# Refining a Nanobody against an MBG Domain, One Round at a Time

The target is an MBG domain-containing protein from *Pseudomonas aeruginosa*; the sequence used may be only one domain of it. The binder is a nanobody, a single antibody domain that reaches its target through three loops, the CDRs. Nothing here was measured: the structures and the effects of each change are all output from a structure prediction model.

Target sequence: ALLNVIADAKTKVYGDADPSLTYQVSGLKNGDTAGAVLNGGSLSRVAGENVGVYGINQGDLALNSGNYDLSYQGNNLTSA

Starting nanobody: EVQLVESGGGLVQPGGSLRLSCAASGFTFSTSGMAWFRQAPGKEREGVSGILTINGATYYADSVKGRFTISSDNAKNTVYLQMNSLRPEDTAVYYCARNSNDGAITLDEKDYDYWGKGTLVTVSS

Predicted structure:
Amino acid sequence: ALLNVIADAKTKVYGDADPSLTYQVSGLKNGDTAGAVLNGGSLSRVAGENVGVYGINQGDLALNSGNYDLSYQGNNLTSA
Amino acid sequence: EVQLVESGGGLVQPGGSLRLSCAASGFTFSTSGMAWFRQAPGKEREGVSGILTINGATYYADSVKGRFTISSDNAKNTVYLQMNSLRPEDTAVYYCARNSNDGAITLDEKDYDYWGKGTLVTVSS
């Protein structure tokens, strides 16, 4: 089955700490939970502190189940 | 070898429009942070606009917001800058650049590792 993980868009003000990176999960089957199917890993983002736009990557988030194929859709952290 | 080749510069009257192109080769274009910079005579090079080619996210310097539009065509490995409502202060050599970090765009030239040779835009009556 296809499991979709879609990163949430994030923003910050230049000089502030990064917000926590979050995502949405869809495509769970048979009453499975995201916590059981995923490994508890974290998203990451492209390094940099300058004002700009930085991609949010899958990081070490991965499947913890052989019943799914993972589709990751990234998003962006905008520093303004 | 990374190559960035700008074109589309020229002489235009105030209020006019130009479209710049940057043809890219020698790297994976579809997952890149690409930007336009410009340098007027006697001034420091400044960032104009950037685009993340993977998803189309853009960033603009305040001085060009609403007048310039950056875009990309991943099938052609090309970045465009549509410049409308041109003013004399837009006169500069315009450079295409690639961010050293895939997936980032900034307006700080130190974040860019490859540069084109530039194309001259002159806005004068």

Residues are numbered sequentially along each chain, not by an antibody scheme.

In the starting model, the nanobody sits on a target strand, Gly52 to Gly55, and the loops beside it. CDR3 does most of the work. The backbones of the binder's Gly103 and Ile105 hydrogen-bond to the backbones of the target's Gly55 and Val53, so the loop runs along the strand like an extra partner. Around that core, the binder's Ala104 rests on the target's Tyr54, Thr106 touches Asn50 and Tyr54, and Asp108 and Asp111 both hydrogen-bond to Asn50. The side chain of Asn101 bonds to the backbone of the target's Ala47. CDR2 adds Tyr59, which lies against Val51 and Val53, and Asn55, which bonds to Asn76.

Each round tests one or two replacements on the working design, the best version so far.

## 1. G103R

Gly103 sits in the binder's CDR3, where its backbone pairs with the backbone of the target's Gly55. The replacement puts a long, positively charged side chain where there was none.

The predicted effect is negative, and the working design stays as it was. The model no longer places residue 103 with confidence, so any new contacts can't be read. One possible reason is the sheer size of arginine compared with glycine.

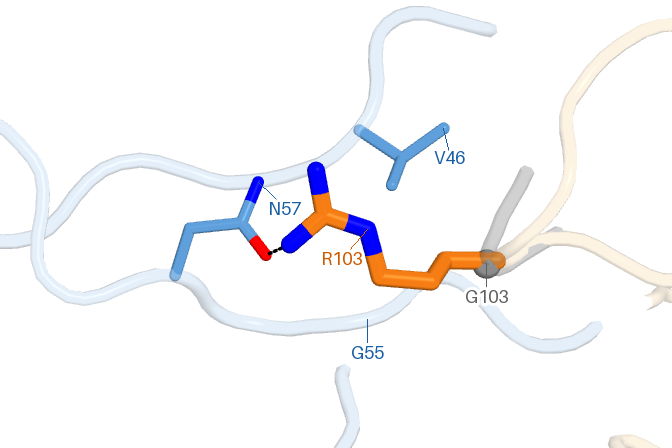
Close-up of G103R, with the old residue in gray, the new one in orange and the target's Val46, Gly55 and Asn57 in blue. Each close-up shows one of several predicted models, with close polar atoms joined by dashes; a bond that most other predictions lack is treated as absent in the text.

## 2. S100G

Ser100 lies near the start of CDR3 and has no lasting contact with the target. Glycine removes its small polar side chain.

The predicted effect is neutral, so the serine stays. Gly100 makes no steady contact either, and with nothing to lose at the interface, a flat result is what one would expect.

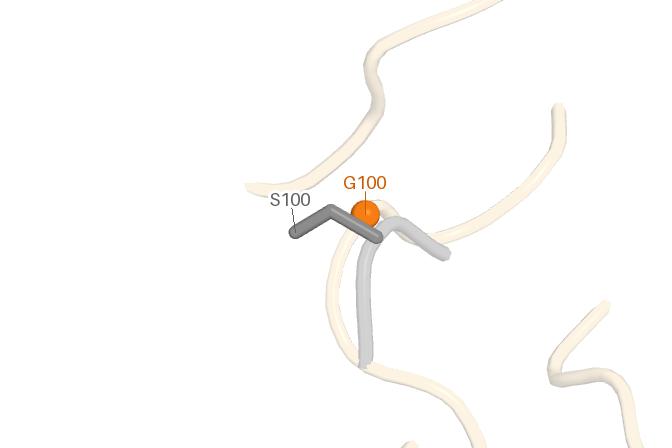
Close-up of S100G, where no target residue is near enough to be drawn.

## 3. N101Q + G103R

This round returns to Gly103, again with arginine, and also changes Asn101, whose side chain hydrogen-bonds to the backbone of the target's Ala47. Glutamine carries the same amide group on a chain one carbon longer.

Together the two have a positive predicted effect, and both are carried forward. Gln101 keeps the bond to Ala47's backbone and also settles against the target's Val46, while Arg103 retains the backbone pairing with Gly55. Because G103R alone was negative, the glutamine seems to make the difference in the presence of Arg103, probably through its extra length.

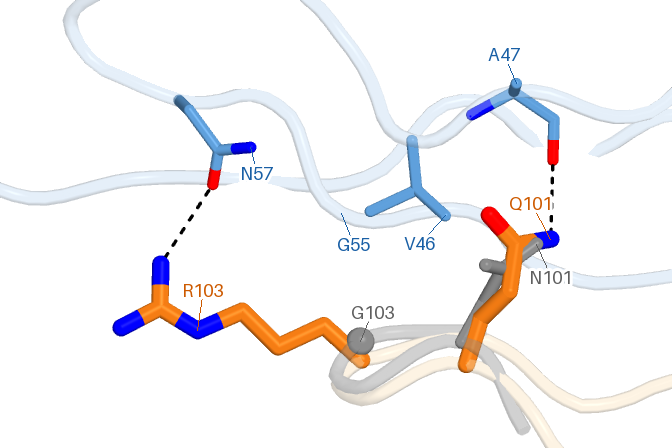
Close-up of N101Q and G103R beside the target's Val46, Ala47, Gly55 and Asn57.

## 4. D102P

Asp102 sits between the two residues just replaced and only grazes the target's Val46. Proline removes its charge and stiffens the backbone.

The predicted effect is strongly negative, and Asp102 remains. The model finds no reliable placement for the proline. Since the aspartate had little contact to lose, the likelier cause is proline's rigidity, which may disturb the shape of the loop.

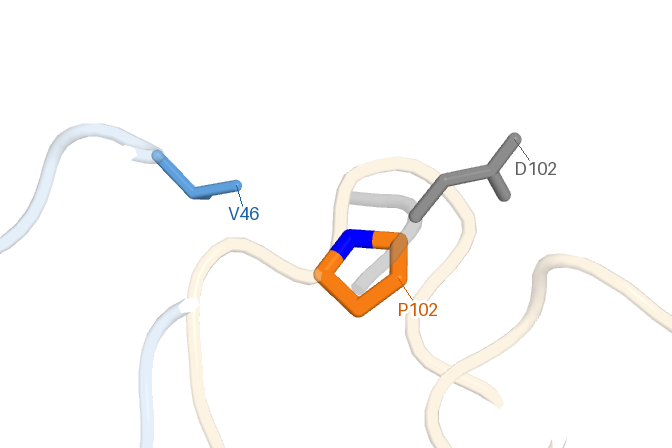
Close-up of D102P, laid onto the earlier design's pose, near the target's Val46.

## 5. R103G + A104T

Here Arg103, paired through its backbone with the target's Gly55, reverts to glycine. Its neighbor Ala104, which rests on the target's Tyr54, becomes threonine, a bulkier and more polar residue.

The pair has a strongly negative predicted effect, and the working design is unchanged. Neither new residue is placed with confidence. Threonine's added bulk and polarity beside Tyr54 may contribute, but the round can't separate the two replacements.

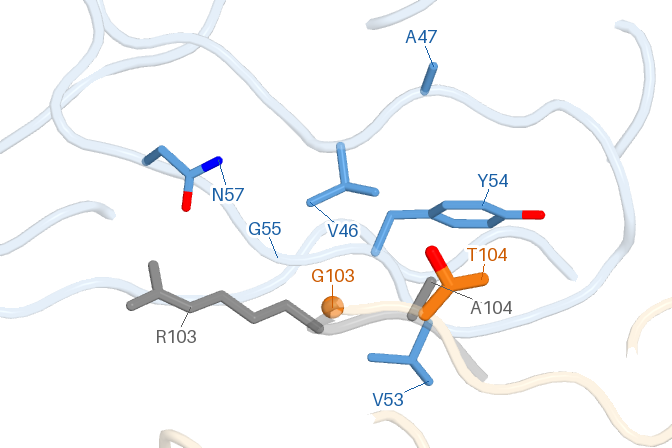
Close-up of R103G and A104T near the target's Val46, Ala47, Val53, Tyr54, Gly55 and Asn57.

## 6. R103K + T106I

Arg103 becomes lysine, which keeps the positive charge. Farther along CDR3, Thr106, in contact with the target's Asn50, Val51 and Tyr54, becomes isoleucine, which has no hydroxyl.

The prediction turns sharply negative, and neither replacement is kept. Both residues lose their clear placement. Swapping threonine for a purely greasy side chain next to the polar Asn50 is a plausible weakness, though lysine's share remains unknown.

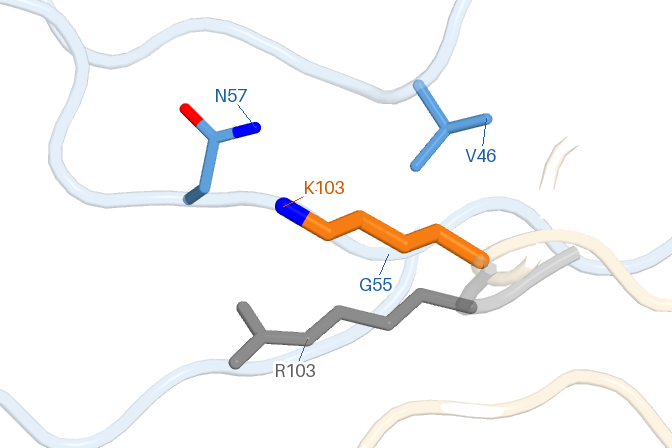
Close-up of R103K beside the target's Val46, Gly55 and Asn57.

## 7. D102R + D108E

Two CDR3 aspartates change. Asp102, lightly touching the target's Val46, becomes arginine, reversing its charge. Asp108, which both hydrogen-bonds to the target's Asn50 and lies against it, becomes glutamate, with the same charge on a longer chain.

Once more the predicted effect is strongly negative, and both aspartates stay. The model offers no confident position for either new residue. The charge reversal at 102 and the extra length at 108 are both possible causes, and this round doesn't choose between them.

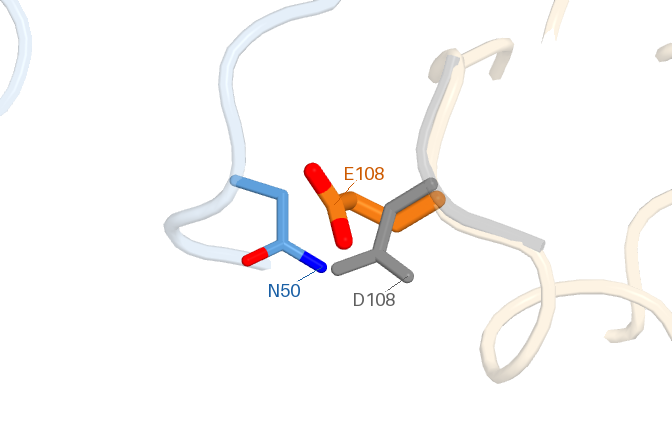
Close-up of D108E at the target's Asn50.

## 8. I105L + D111K

Ile105 is at the heart of the interface: its backbone pairs with that of the target's Val53, and its side chain covers the same valine. It becomes leucine, of similar size but different shape. Asp111, hydrogen-bonded to the target's Asn50, becomes lysine.

The predicted effect is negative by a wide margin, and the working design holds. No dependable contacts emerge for Leu105 or Lys111. Lysine swaps a negative charge for a positive one, which is the more drastic chemical change, so it is a reasonable suspect but not a proven one.

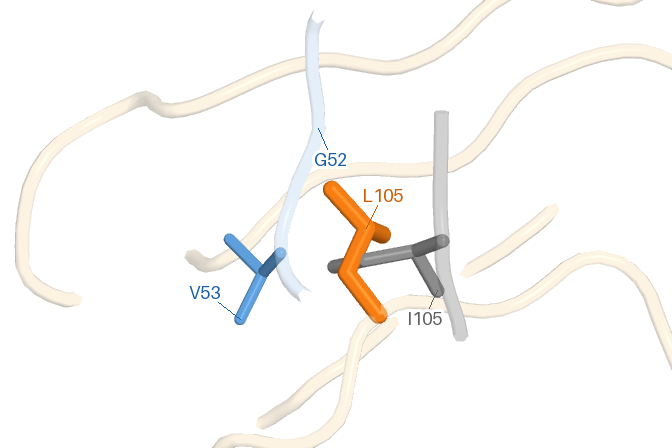
Close-up of I105L beside the target's Gly52 and Val53.

## 9. I105F + D108P

Ile105, paired with and resting on the target's Val53, is now replaced by phenylalanine, a larger, aromatic but still greasy residue. Asp108, bonded to the target's Asn50, becomes proline.

This combination is also strongly negative by prediction, and it is set aside. The model can't settle either residue. Proline takes away the carboxylate that met Asn50 and stiffens the loop, which may explain the result, but the effect of Phe105 is not isolated.

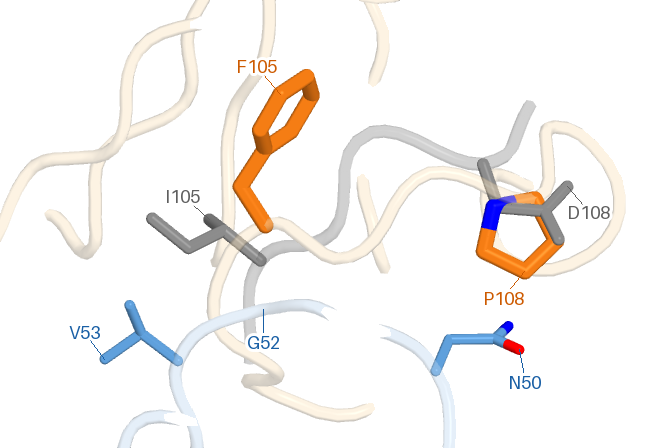
Close-up of I105F and D108P, laid onto the earlier design's pose, near the target's Asn50, Gly52 and Val53.

## 10. T106S

Thr106 touches the target's Asn50, Val51 and Tyr54. Serine keeps the hydroxyl but drops a methyl group.

The predicted effect is neutral, and the threonine stays. Ser106 still reaches those three residues and Gly52 as well, but only lightly. The preserved hydroxyl and similar small size probably make the exchange tolerable.

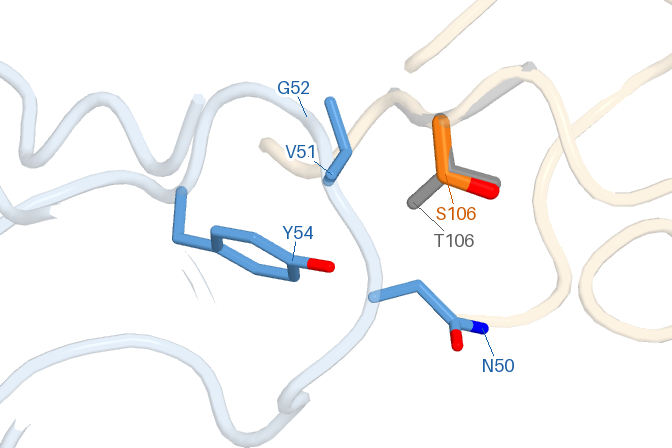
Close-up of T106S near the target's Asn50, Val51, Gly52 and Tyr54.

## 11. I105Y

Ile105 changes alone this time. Its side chain covers the target's Val53 while its backbone pairs with the same residue. Tyrosine is aromatic like phenylalanine but ends in a polar hydroxyl.

The predicted effect is strongly negative, and Ile105 is retained. Tyr105 has no trustworthy placement. A polar group brought to a spot that faces a greasy valine may be the problem.

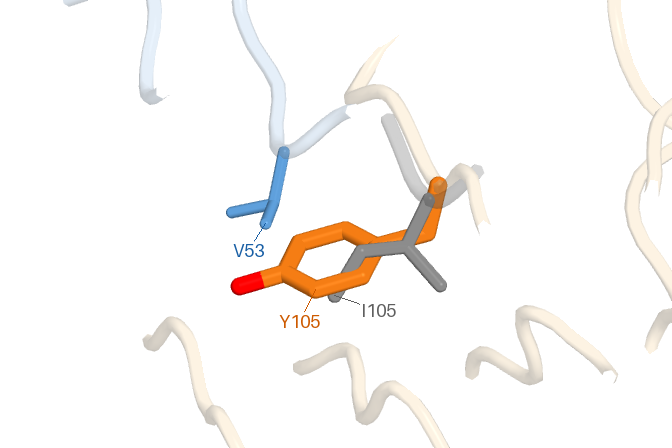
Close-up of I105Y beside the target's Val53.

## 12. Y59R + D102A

In CDR2, Tyr59 lies against the target's Val51 and Val53; it becomes arginine. In CDR3, Asp102, which just brushes the target's Val46, becomes alanine and loses its charge.

Taken together, they give a strongly negative prediction, and the working design is kept. Neither position is confidently modelled. A charged arginine is a poor chemical match for two valines, although the loss of Asp102 could matter too.

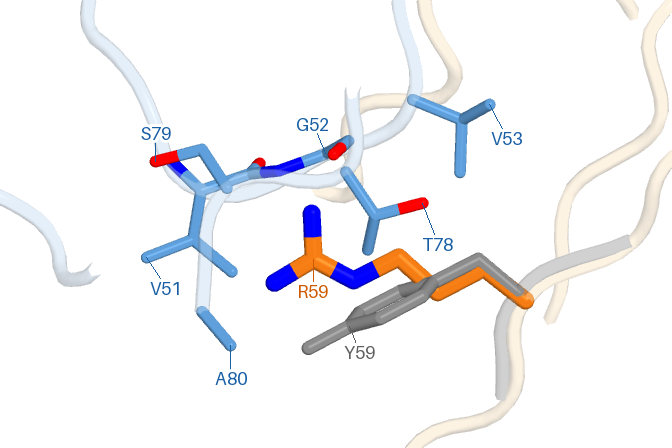
Close-up of Y59R, laid onto the earlier design's pose, near the target's Val51, Gly52, Val53, Thr78, Ser79 and Ala80.

## 13. R103S + L107F

Arg103, backbone-paired with the target's Gly55, becomes the short, uncharged serine. Leu107, in slight contact with the target's Val51, becomes the bulkier phenylalanine.

The predicted effect is strongly negative, and both original residues remain. With no clear position for either replacement, the contacts don't explain the loss. The larger ring at 107 may be hard to fit, but that is only a guess.

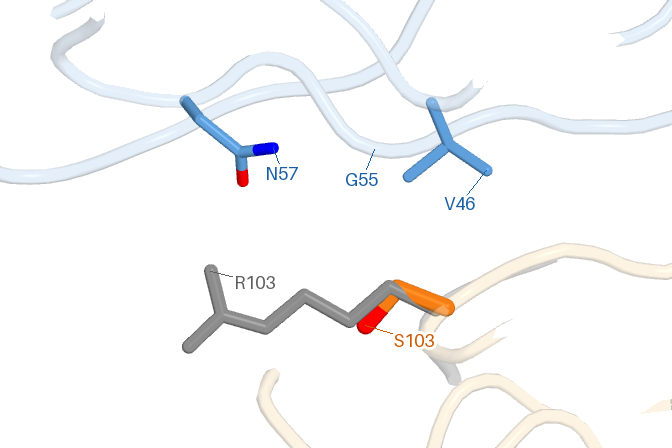
Close-up of R103S beside the target's Val46, Gly55 and Asn57.

## 14. T106F + D108K

Thr106, touching the target's Asn50, Val51 and Tyr54, becomes a large aromatic residue. Asp108, the hydrogen-bonding partner of the target's Asn50, becomes positively charged lysine.

Again the predicted effect is strongly negative, and nothing is carried forward. The model commits to no position for either one. Phenylalanine's bulk and lysine's reversed charge are both large departures, and their shares can't be divided.

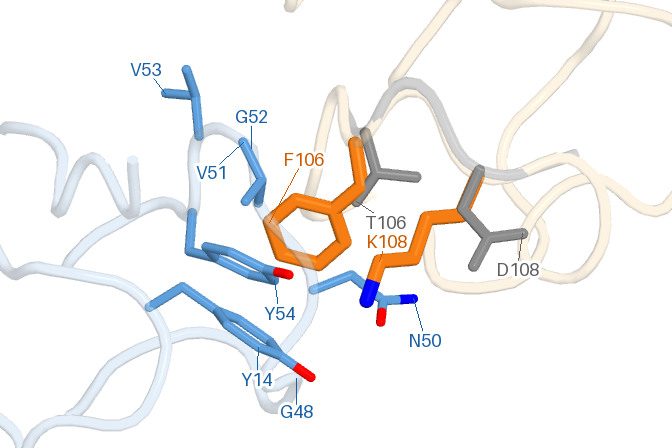
Close-up of T106F and D108K, laid onto the earlier design's pose, near the target's Tyr14, Gly48, Asn50, Val51, Gly52, Val53 and Tyr54.

## 15. Y59L

Tyr59 in CDR2 changes alone, from an aromatic residue lying on the target's Val51 and Val53 to leucine, which is smaller and has no hydroxyl.

The predicted effect is positive, and Leu59 joins the working design. Its own contacts are lighter than the tyrosine's, limited to brushing the target's Val51 and Gly52. Meanwhile the binder's Leu52, also in CDR2, now rests on Val53. The smaller side chain may leave room for that greasy contact.

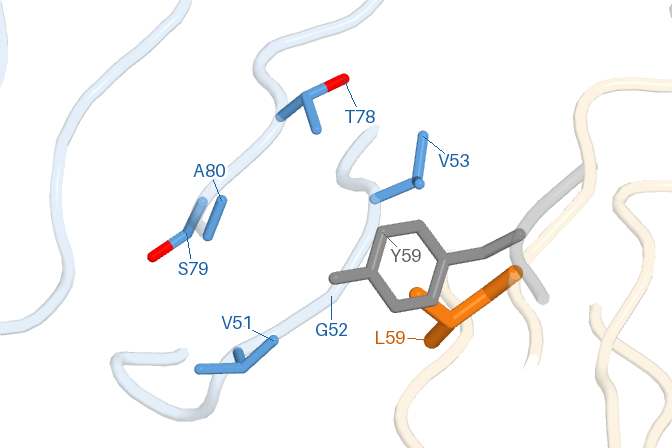
Close-up of Y59L near the target's Val51, Gly52, Val53, Thr78, Ser79 and Ala80.

## 16. R103G

Arg103 reverts to glycine by itself. In the current model, its backbone pairs with the target's Gly55, and the residue also hydrogen-bonds to the target's Asn57.

The predicted effect is neutral, so the arginine stays. Gly103 keeps the backbone pairing but loses the bond to Asn57. That extra bond therefore seems to add little, perhaps because the backbone does the essential work here.

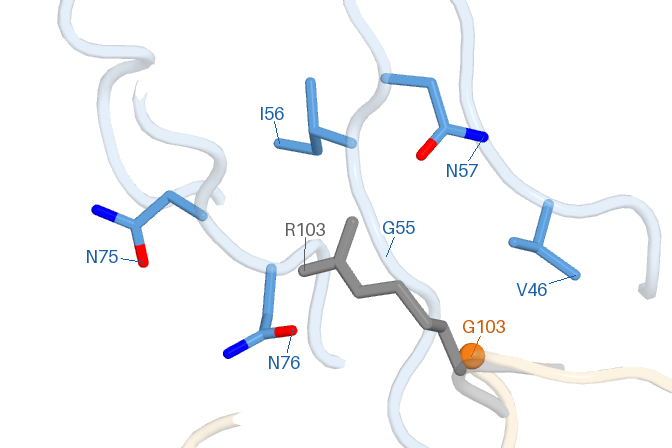
Close-up of R103G near the target's Val46, Gly55, Ile56, Asn57, Asn75 and Asn76.

## 17. N55D + I105F

Asn55 in CDR2 now only skims the target's Asn76; aspartate is about the same size but negatively charged. Ile105, still paired with and resting on the target's Val53, becomes phenylalanine.

The predicted effect is strongly positive, and both replacements are carried forward. Asp55 hydrogen-bonds to Asn76, and Phe105 preserves both of the isoleucine's contacts with Val53. Elsewhere, the binder's Ala104 reaches the target's Val46, and the backbone of Leu107 pairs with that of Val51. A charged partner for polar Asn76 and a broad greasy face for Val53 both make chemical sense, but the gain belongs to the pair.

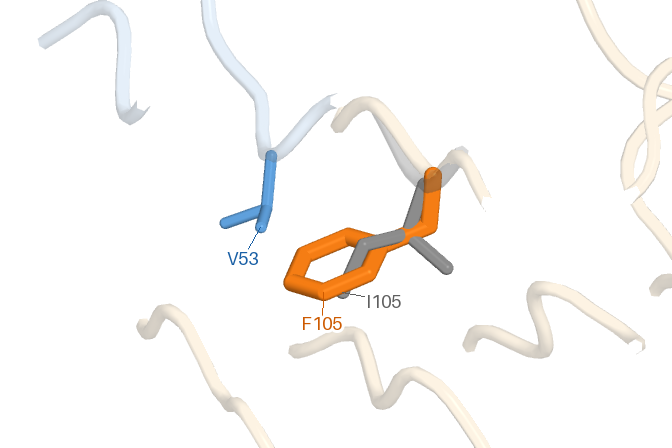
Close-up of I105F beside the target's Val53.

## 18. F105Y + L107T

Phe105, which pairs with and covers the target's Val53, becomes tyrosine, adding a hydroxyl. Leu107, backbone-paired with the target's Val51, becomes the smaller, more polar threonine.

The predicted effect is strongly negative, and the working design stands. Yet Tyr105 and Thr107 keep all the listed contacts of the residues they replace, so those contacts don't explain the drop. Added polarity near the two valines is one possible cause.

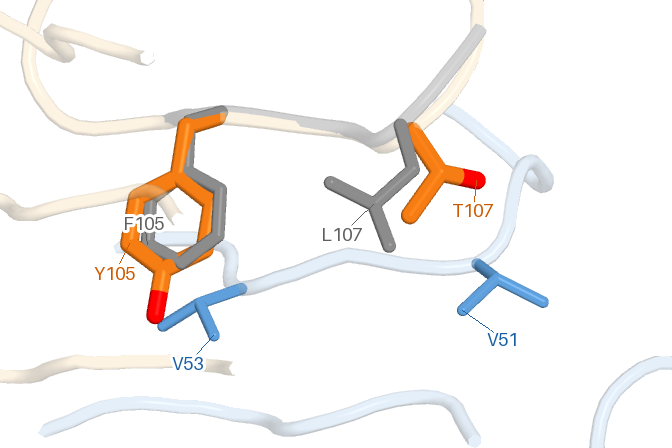
Close-up of F105Y and L107T beside the target's Val51 and Val53.

## The final design

The overall best is the design from round 17, carrying N55D + Y59L + N101Q + G103R + I105F. Compared with the start, the predicted effect of the full set is strongly positive, and the model places its interface with confidence.

Final nanobody: EVQLVESGGGLVQPGGSLRLSCAASGFTFSTSGMAWFRQAPGKEREGVSGILTIDGATLYADSVKGRFTISSDNAKNTVYLQMNSLRPEDTAVYYCARNSQDRAFTLDEKDYDYWGKGTLVTVSS

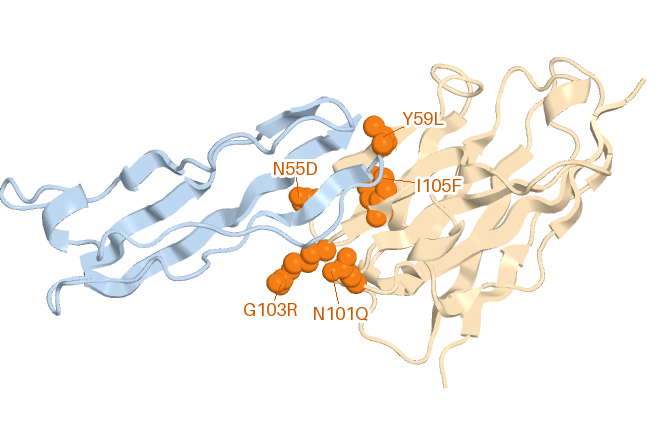
The whole final complex, with the target in pale blue, the binder in pale orange and the side chains that differ from the start as orange spheres.

## What this target wants from a binder

The predictions favor a CDR3 that runs along the target's strand, its backbone pairing with Val51, Val53 and Gly55. Side chains then need to suit each neighbor.

At position 105, facing the target's Val53, a greasy residue is favored. Isoleucine works, and phenylalanine works alongside Asp55 and Leu59. Tyrosine fails alone and in a pair, so a hydroxyl here looks risky. At 59, leucine is preferred to tyrosine, and arginine fared badly in a pair.

Around the target's Asn50, the safest course is to keep Asp108 and Asp111. Every replacement tried there came in a losing pair, so the evidence is suggestive rather than clean. Position 106 accepts threonine or serine, while larger greasy residues appeared only in losing pairs.

At 101, glutamine reaches the target's Val46 and Ala47 and is favored alongside Arg103. Position 103 itself matters mostly for its backbone: arginine and glycine are predicted to be equivalent once Gln101 and Leu59 are present. Asp102 touches little but is best left alone, with proline the clearest thing to avoid. Aspartate at 55 suits the target's Asn76, though its benefit was never separated from that of Phe105.

The broader lesson is to protect the backbone pairing first, match greasy to greasy and polar to polar, and treat any verdict on a pair as belonging to the pair.